Antibody variants against a YokE-like PH domain

The surface this antibody covers is mostly beta strand, with loops at its edges. It mixes tyrosines and small hydrophobic side chains with charged groups, many of them arginines and lysines. It belongs to a YokE-like PH domain-containing protein from Bacillaceae, and the binder is an Fv, a pair of heavy-chain and light-chain variable domains.

Target sequence: MQFIAKQPYVKVVRQVSVLEQKDTEEQRYMYLYEDKIVTRYREFSIEDVMDISYRLTGKKEKGMLYLHTLKGVYAYIIKSSPEQFIDAFKARTHSTIHRN

Starting design: VH: QVQLVESGGGVVRPGRSLRLSCAASGFTFSDHTMNWVRQAPGKGLEWVAYIFFRGKYKYYRDSVKGRFTISRDDSKNTLYLQMNSLRTEDTAVYYCARIPGPEDWIGSDLKYMDVWGLGTTVTVSS VL: DIVMTQSPLSLSVTPGEPASISCRSSQSLDDPESKTQLDWYLQKPGHSPQLLIYLVSNRASGVPDRFSGSGSGTEYTLKISRVEAEDVGVYYCMQGTERPYTFGQGTKLEIK

Predicted starting complex, target first:
């Protein structure tokens, strides 16, 4: 598979044992293709994704990425800047829209 | 204290316009996604629209799309709802409501509303 | 649109007794990538709605521990372990999974 860009995101998973309860993080990736954005469990046609925004906290290392879609806004925990992924998305969308 | 106060309601005839305001205080308004929710007399709650933090992204229920415009002025800590081409079915108490800021998020976008305003009444009748 | 159906629509409870309100969605609200966006609000007579429970089971600030929420899939429940006079009002569930975001029709709680 050839993707244009990828963005790491995490899912927090709570583990409970006899001795302790702790949260762990499952590393996942979001992929930008010519025609779609693909996550672990979702696939978004590119024309259904209206934009991508984000909010960082602290030293700009952690935050939330938001996919703005026709059905709703989908949020993903990120630990790295999504600016390269967003730039790639915007470049793809600009090319598709064509200035008249 | 965290507070939301709506104003701008009134009695108008169908086809007219009203502009609702929601004044926010006690929190960093620009960090919060904001909603309008309405309640017709004797009826339940109905989501109307929301505007994402910092104002770029706006979403509406279908029955108001094209007639209503949600907006915000973060320098004035104020949320707005411009209501054009009003219909009798738009008669309701209109609440503004805040979605929490991003302190303890674990894998979620937030849609729940932790602070609500007092409401302002809109009556559309001939 | 996701339809939220509450039952019962009306409830009369003796003070000190438990109460249970159910909320059923027309499709599953589960999502393996996101927390379930199912919330509960209370509207006391003459007041604005207030948040009680968010994301299925989390109590909002200042909400007593006699309130609890649970559920998954299409079935969600709000329980009050011991009803008090201040609990009178209309209870609404709300889904935030898909636009338009929708509320249940409400459950009116009264004291006998």
């Amino acid at each position: 598979m050839q993707f244009i860009a990828k963005q790491p995101y995490v899912k927090v998973v709570r583990q409970v044992s006899v001795l302790e309860q702790k949260d762990t993080e499952e590393q996942r990736y979001m992929y930008l293709y010519e025609d779609k954005i693909v996550t672990r469990y979702r696939e978004f046609s590119i024309e259904d994704v209206m934009d991508i925004s984000y909010r960082l906290t602290g030293k700009k290392e952690k935050g939330m990425l938001y996919l703005h879609t026709l059905k709703g806004v989908y949020a993903y925990i990120i630990k790295s800047s999504p600016e390269q992924f967003i730039d790639a998305f915007k470049a793809r969308t600009h090319s598709t829209i064509h200035r008249n | 204290q965290v507070q939301l106060v709506e104003s701008g309601g009134g009695v108008v005839r169908p086809g007219r316009s009203l502009r609702l305001s929601c004044a926010a205080s006690g929190f960093t308004f620009s960090d919060h996604t904001m909603n309008w929710v309405r309640q017709a007399p004797g009826k339940g709650l109905e989501w109307v629209a929301y505007i994402f933090f910092r104002g770029k992204y706006k979403y509406y229920r279908d029955s108001v799309k094209g007639r209503f415009t949600i907006s915000r002025d973060d320098s004035k800590n104020t949320l707005y709802l411009q209501m054009n081409s009003l219909r009798t079915e738009d008669t309701a108490v209109y609440y503004c409501a805040r979605i929490p800021g991003p302190e303890d998020w674990i894998g979620s976008d937030l849609k729940y509303m932790d602070v609500w305003g007092l409401g302002t009444t809109v009556t559309v009748s001939s | 649109d996701i339809v939220m159906t509450q039952s019962p629509l009306s409830l009369s409870v003796t003070p000190g007794e438990p109460a249970s309100i159910s909320c059923r969605s027309s499709q599953s609200l589960d999502d393996p990538e996101s927390k379930t966006q199912l919330d509960w609000y209370l509207q006391k007579p003459g007041h604005s709605p207030q948040l009680l429970i968010y994301l299925v089971s989390n109590r909002a600030s200042g909400v007593p521990d006699r309130f609890s929420g649970s559920g998954s899939g299409t079935e969600y429940t709000l329980k009050i372990s011991r009803v008090e006079a201040e609990d009178v009002g209309v209870y609404y569930c709300m889904q935030g999974t898909e636009r338009p975001y929708t509320f249940g029709q409400g459950t009116k709680l009264e004291i006998k």

All structures and binding effects described here are computed predictions, not laboratory measurements. Numbering runs sequentially along each chain and follows no antibody scheme. Each variant is built from and compared with the parent sequence, meaning the best design so far.

1. How would heavy-chain F53P with light-chain E33S change engagement with the target? F53 rests against target R55 and Y66. E33 forms salt bridges with target R28 and R42, lies against Y41, and hydrogen-bonds to Y9, T39, Y76 and the backbone of R40 and Y41. The pair weakens predicted engagement. No reliable pose emerges, and either the lost aromatic ring or the lost charge could be responsible.

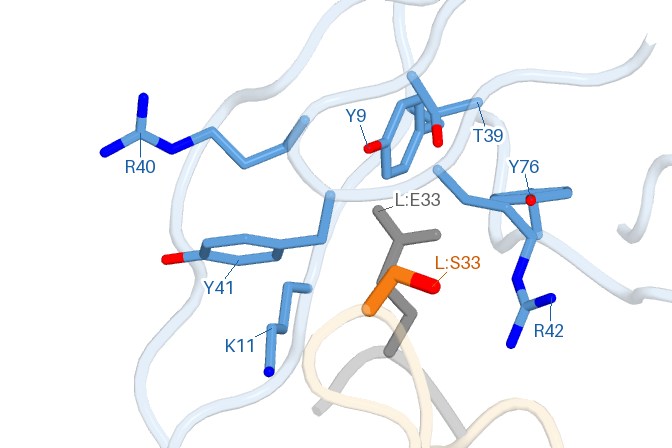
Light-chain E33S, with the old side chain in gray, the new one in orange, and target residues including Y9, T39 and R42 in blue. The close-ups each come from a single predicted structure, whose polar contacts are dashed; some don't hold up in repeat predictions, and the text doesn't count them.

2. Does binding survive light-chain E33K intact? This edit replaces the glutamate that pairs with target R28 and R42. No, predicted binding weakens sharply. The complex cannot be modelled with confidence, but a positive lysine is presumably a poor match for a site lined with arginines.

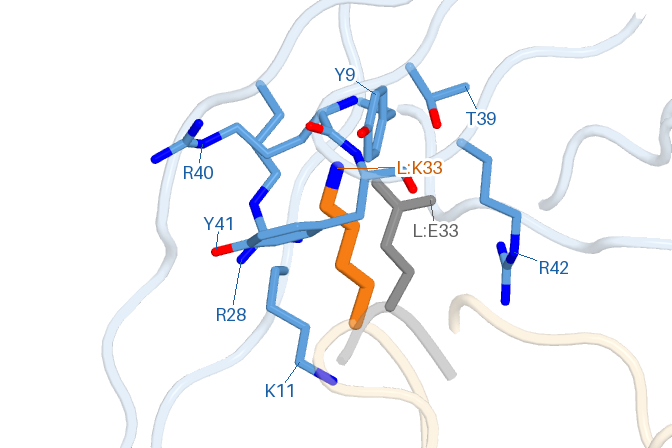
Light-chain E33K laid onto the parent's pose, near target R28, T39 and R42.

3. Does heavy-chain F52Y with light-chain S34G improve on the parent sequence? F52 sits against target Y66, H68 and V73, while S34 only grazes target K11 and R42. No, predicted binding declines steeply, and the pose is uncertain. The added hydroxyl may crowd a snug site, or glycine may loosen the light-chain loop, but this variant cannot separate the two.

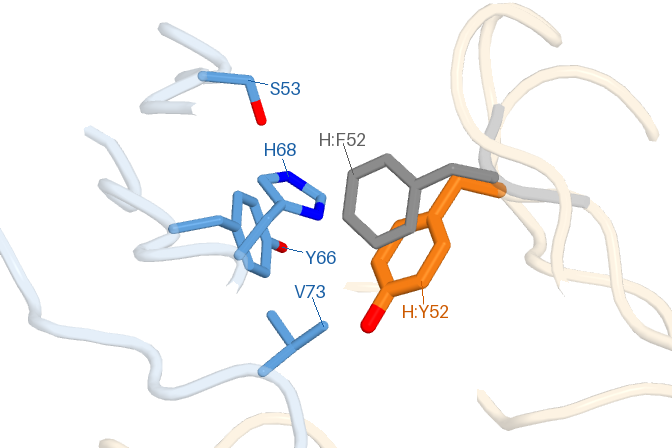
Heavy-chain F52Y with target S53, Y66, H68 and V73.

4. What is the net effect of heavy-chain K111R, in CDR-H3, where the lysine hydrogen-bonds to the backbone of target V73? Essentially none is predicted, and the edit is not kept. Arginine makes the same bond, which suggests that either long, positive donor can serve here.

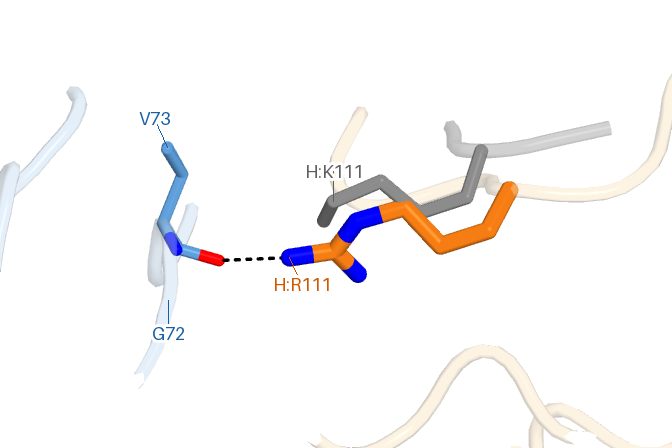
Heavy-chain K111R beside target G72 and V73.

5. Does heavy-chain F53A with light-chain E33D bind more poorly than the parent sequence, or at least as well? F53 contacts target R55 and Y66, and E33 holds the polar network around target R28 and R42. It is predicted to bind more poorly. A53 only brushes target R55, and heavy-chain R54 now lies near that like charge. D33 keeps target R28 and T39 and leans on Y41 and Y76, but loses the other polar bonds. Both edits shorten a side chain, so lost reach at either could explain the drop.

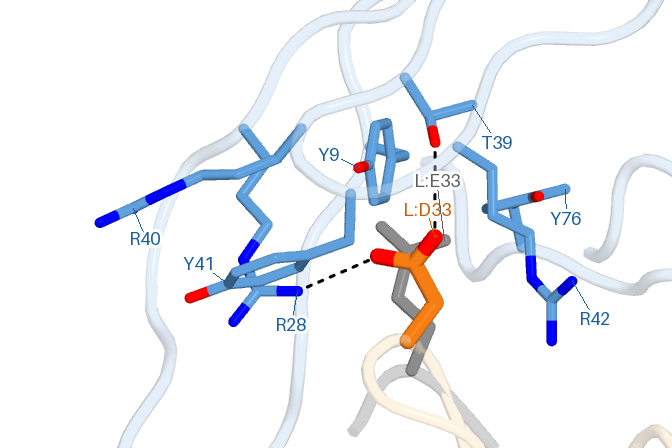
Light-chain E33D among target R28, T39, Y41, R42 and Y76.

6. How would light-chain S34W alter engagement, given that this CDR-L1 serine lies at the fringe of target K11 and R42? It leaves predicted engagement about the same, so the serine stays. Tryptophan settles against target Y74 and Y76, while light-chain E33 loses its hydrogen bonds to target Y76 and the R40 backbone. Gain and loss may cancel.

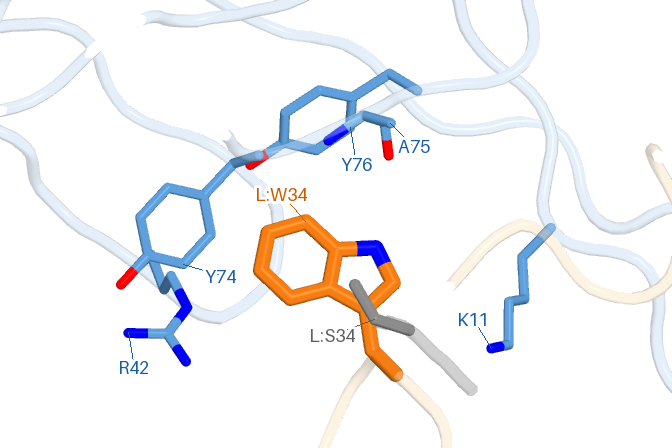
Light-chain S34W with target K11, R42, Y74 and Y76.

7. Does binding hold up under light-chain E33W, which replaces the glutamate bonded to target Y9, R28, T39 and their neighbours? No, it is predicted to be far weaker, with no dependable pose. A bulky, uncharged ring probably cannot stand in for a carboxylate that accepts hydrogen bonds from several directions.

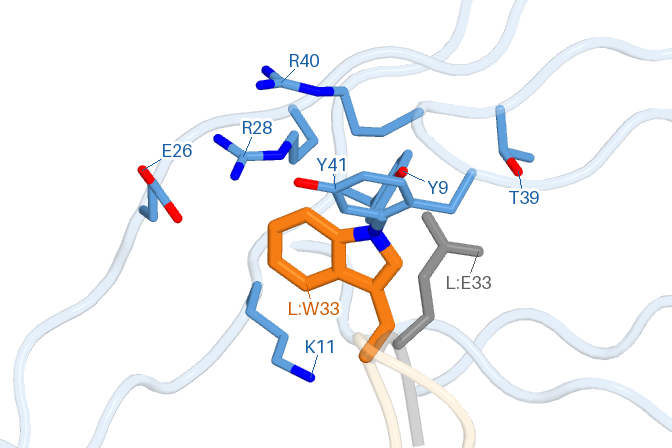
Light-chain E33W near target Y9, E26, R28 and Y41.

8. Compared with the parent sequence, does heavy-chain Y57L/Y59F bind better? In CDR-H2, Y57 hydrogen-bonds to target D51 and lies against D51, S53 and H68. Y59 hydrogen-bonds to target H68 and touches M50 and V73. No, computed binding falls a long way, and the new contacts cannot be placed reliably. Both hydroxyls and one ring disappear together, and any of these losses could matter.

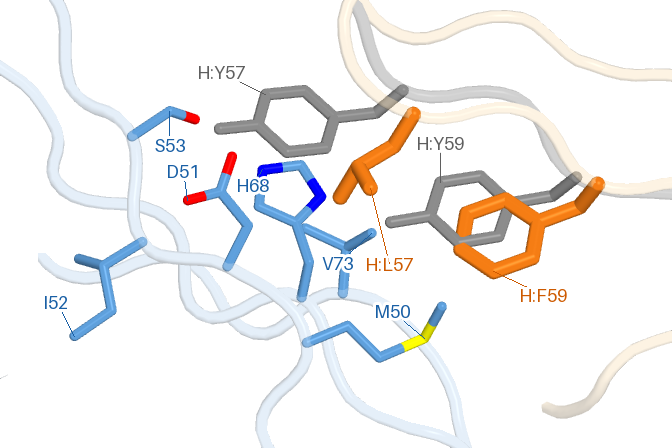
Heavy-chain Y57L/Y59F with target M50, D51, S53, H68 and V73.

9. What is the net effect of heavy-chain I106Y, at a CDR-H3 position with no steady hold on the target? A net gain is predicted, and this variant becomes the parent sequence. The tyrosine reaches target V12, and heavy-chain R54 gains a hydrogen bond to the backbone of target Y54. These additions seem to outweigh the bonds that light-chain E33 loses to target Y76 and the R40 backbone.

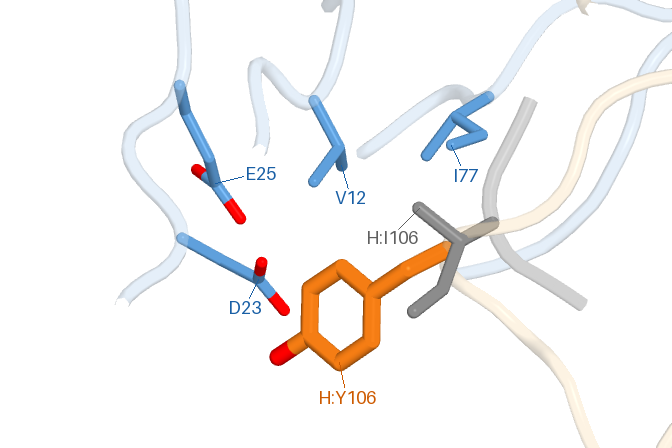
Heavy-chain I106Y with target V12, D23, E25 and I77.

10. Is light-chain E33I a poorer binder than the new parent sequence, or at least its equal? E33 now pairs with target R28, hydrogen-bonds to Y9, T39 and the Y41 backbone, and uses its own backbone to bond to target K11. The variant is predicted to be much poorer. Its pose is unresolved, but isoleucine has no polar group, which fits the idea that this site wants an acid.

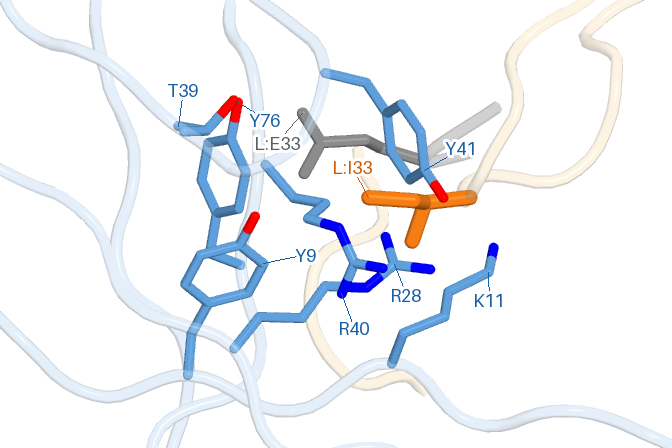
Light-chain E33I laid onto the parent's pose, near target Y9, K11, R28 and T39.

11. How would heavy-chain D109N change engagement, where the CDR-H3 aspartate rests on target A75? It weakens predicted engagement. Asparagine keeps that contact and even adds a hydrogen bond to the backbone of target V73, so the contacts do not explain the result. The negative charge may be useful near such a basic surface.

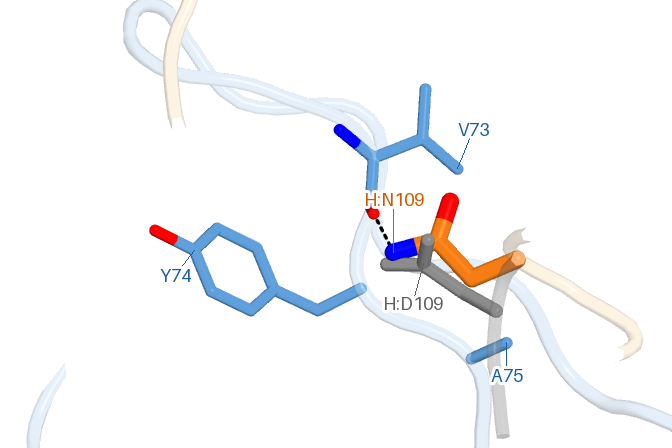
Heavy-chain D109N beside target V73, Y74 and A75.

12. Does binding survive light-chain R99F intact? This CDR-L3 arginine hydrogen-bonds to the backbone of target T69 and L70, touches G72, and pairs backbone to backbone with K71. Yes, and predicted binding improves greatly, so the edit joins the parent sequence. Phenylalanine keeps the backbone pairing and lies against target K71 and G72. Heavy-chain Y50 now meets target V73, heavy-chain Y59 switches its hydrogen bond from target H68 to the T69 backbone, and light-chain E33 regains the target R40 backbone. Heavy-chain D31 and R54 lose hydrogen bonds to target R55 and Y54, respectively. The ring may seat the antibody better, while also removing a positive charge beside target K71.

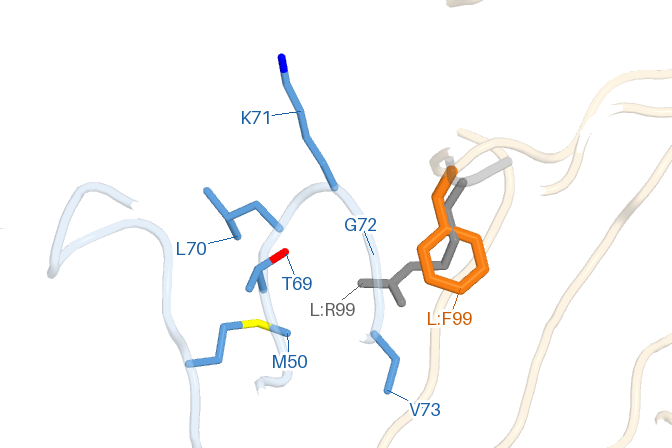
Light-chain R99F with target T69, L70, K71 and G72.

13. Does heavy-chain D31E improve on the parent sequence, in which this CDR-H1 aspartate forms a salt bridge with target R55? No, predicted binding is on a par, and the aspartate stays. Glutamate makes the same bridge, so its extra length appears to add nothing.

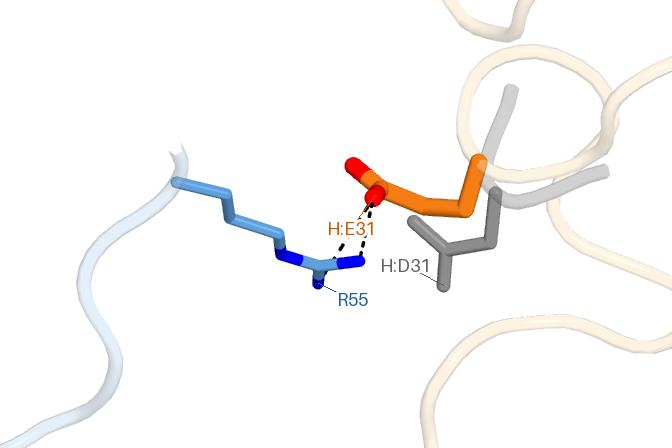
Heavy-chain D31E beside target R55.

14. What is the net effect of heavy-chain G107Y with light-chain K35H, at two positions that make no consistent target contact? The prediction is a net gain, and both edits are carried forward. Y107 only skims target R14, and H35 is similarly marginal at target K11. However, heavy-chain D104 gains a salt bridge with target R14, and heavy-chain S108 comes against target I77. The benefit may be indirect, through a better-placed CDR-H3, and neither edit can be credited alone.

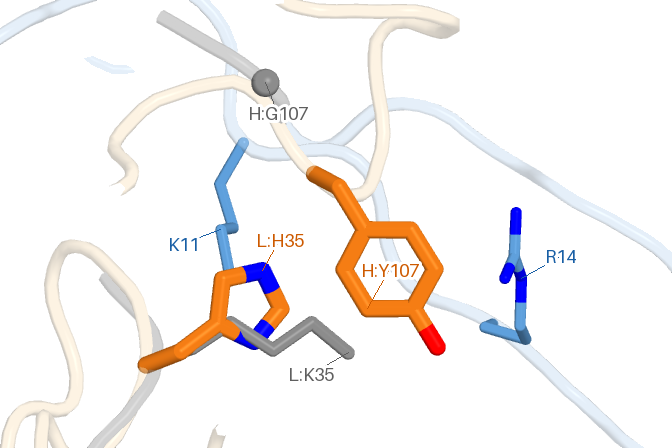
Heavy-chain G107Y and light-chain K35H near target K11 and R14, with the old binder laid onto the new pose.

15. Does heavy-chain W105L bind more poorly than the parent sequence, or at least as well? The CDR-H3 tryptophan rests on target K62 and I77. Predicted binding is comparable, and the edit is not kept. Leucine retains only the contact with target I77, suggesting that the one with K62 contributes little.

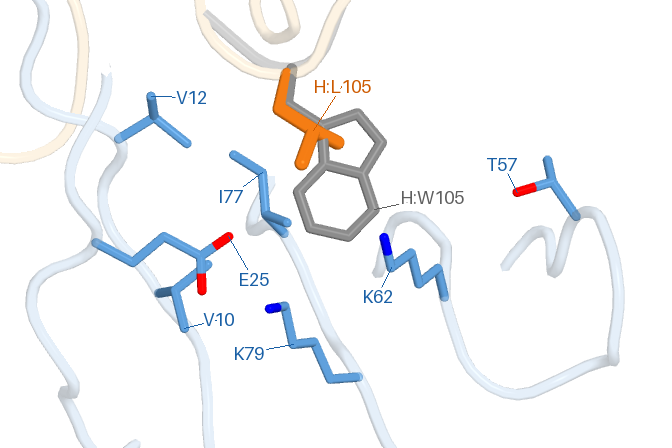
Heavy-chain W105L with target V12, T57, K62 and I77.

The best design overall is variant 14, which carries heavy-chain I106Y/G107Y and light-chain K35H/R99F. Its interface is modelled with confidence, and it is predicted to bind far better than the start.

Final design: VH: QVQLVESGGGVVRPGRSLRLSCAASGFTFSDHTMNWVRQAPGKGLEWVAYIFFRGKYKYYRDSVKGRFTISRDDSKNTLYLQMNSLRTEDTAVYYCARIPGPEDWYYSDLKYMDVWGLGTTVTVSS VL: DIVMTQSPLSLSVTPGEPASISCRSSQSLDDPESHTQLDWYLQKPGHSPQLLIYLVSNRASGVPDRFSGSGSGTEYTLKISRVEAEDVGVYYCMQGTEFPYTFGQGTKLEIK

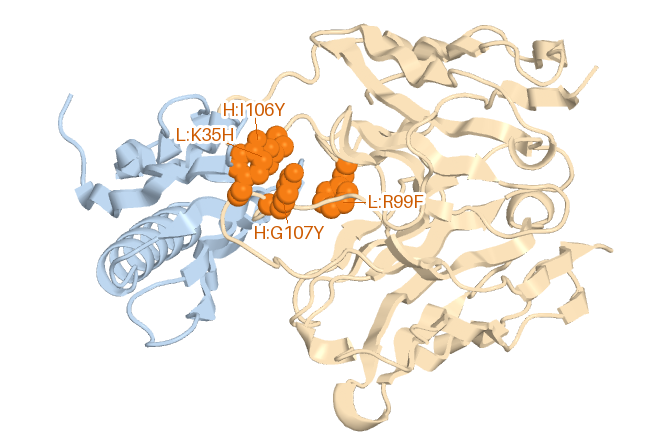
The whole final complex, with the target in pale blue, the binder in pale orange, and side chains that differ from the start as orange spheres.

So what does this target want? The predictions favor glutamate at light-chain 33, reaching target Y9, R28, T39 and the adjoining loop backbone. They also favor keeping the aromatic cluster of heavy-chain F52, F53, Y57 and Y59 over target D51, R55, Y66, H68 and V73, although these positions are only tested in paired edits. The clearest gains come from phenylalanine at light-chain 99, against target K71 and G72, and tyrosine at heavy-chain 106, against target V12. Heavy-chain Y107 and light-chain H35 are favored as a pair, and aspartate is preferred to asparagine at heavy-chain 109.

There is some freedom elsewhere: the heavy chain accepts either acid at 31, tryptophan or leucine at 105, and lysine or arginine at 111, while light-chain 34 tolerates tryptophan. The predictions argue most strongly against a positive or bulky hydrophobic residue at light-chain 33, against heavy-chain Y57L/Y59F, and against combining heavy-chain F52Y with light-chain S34G.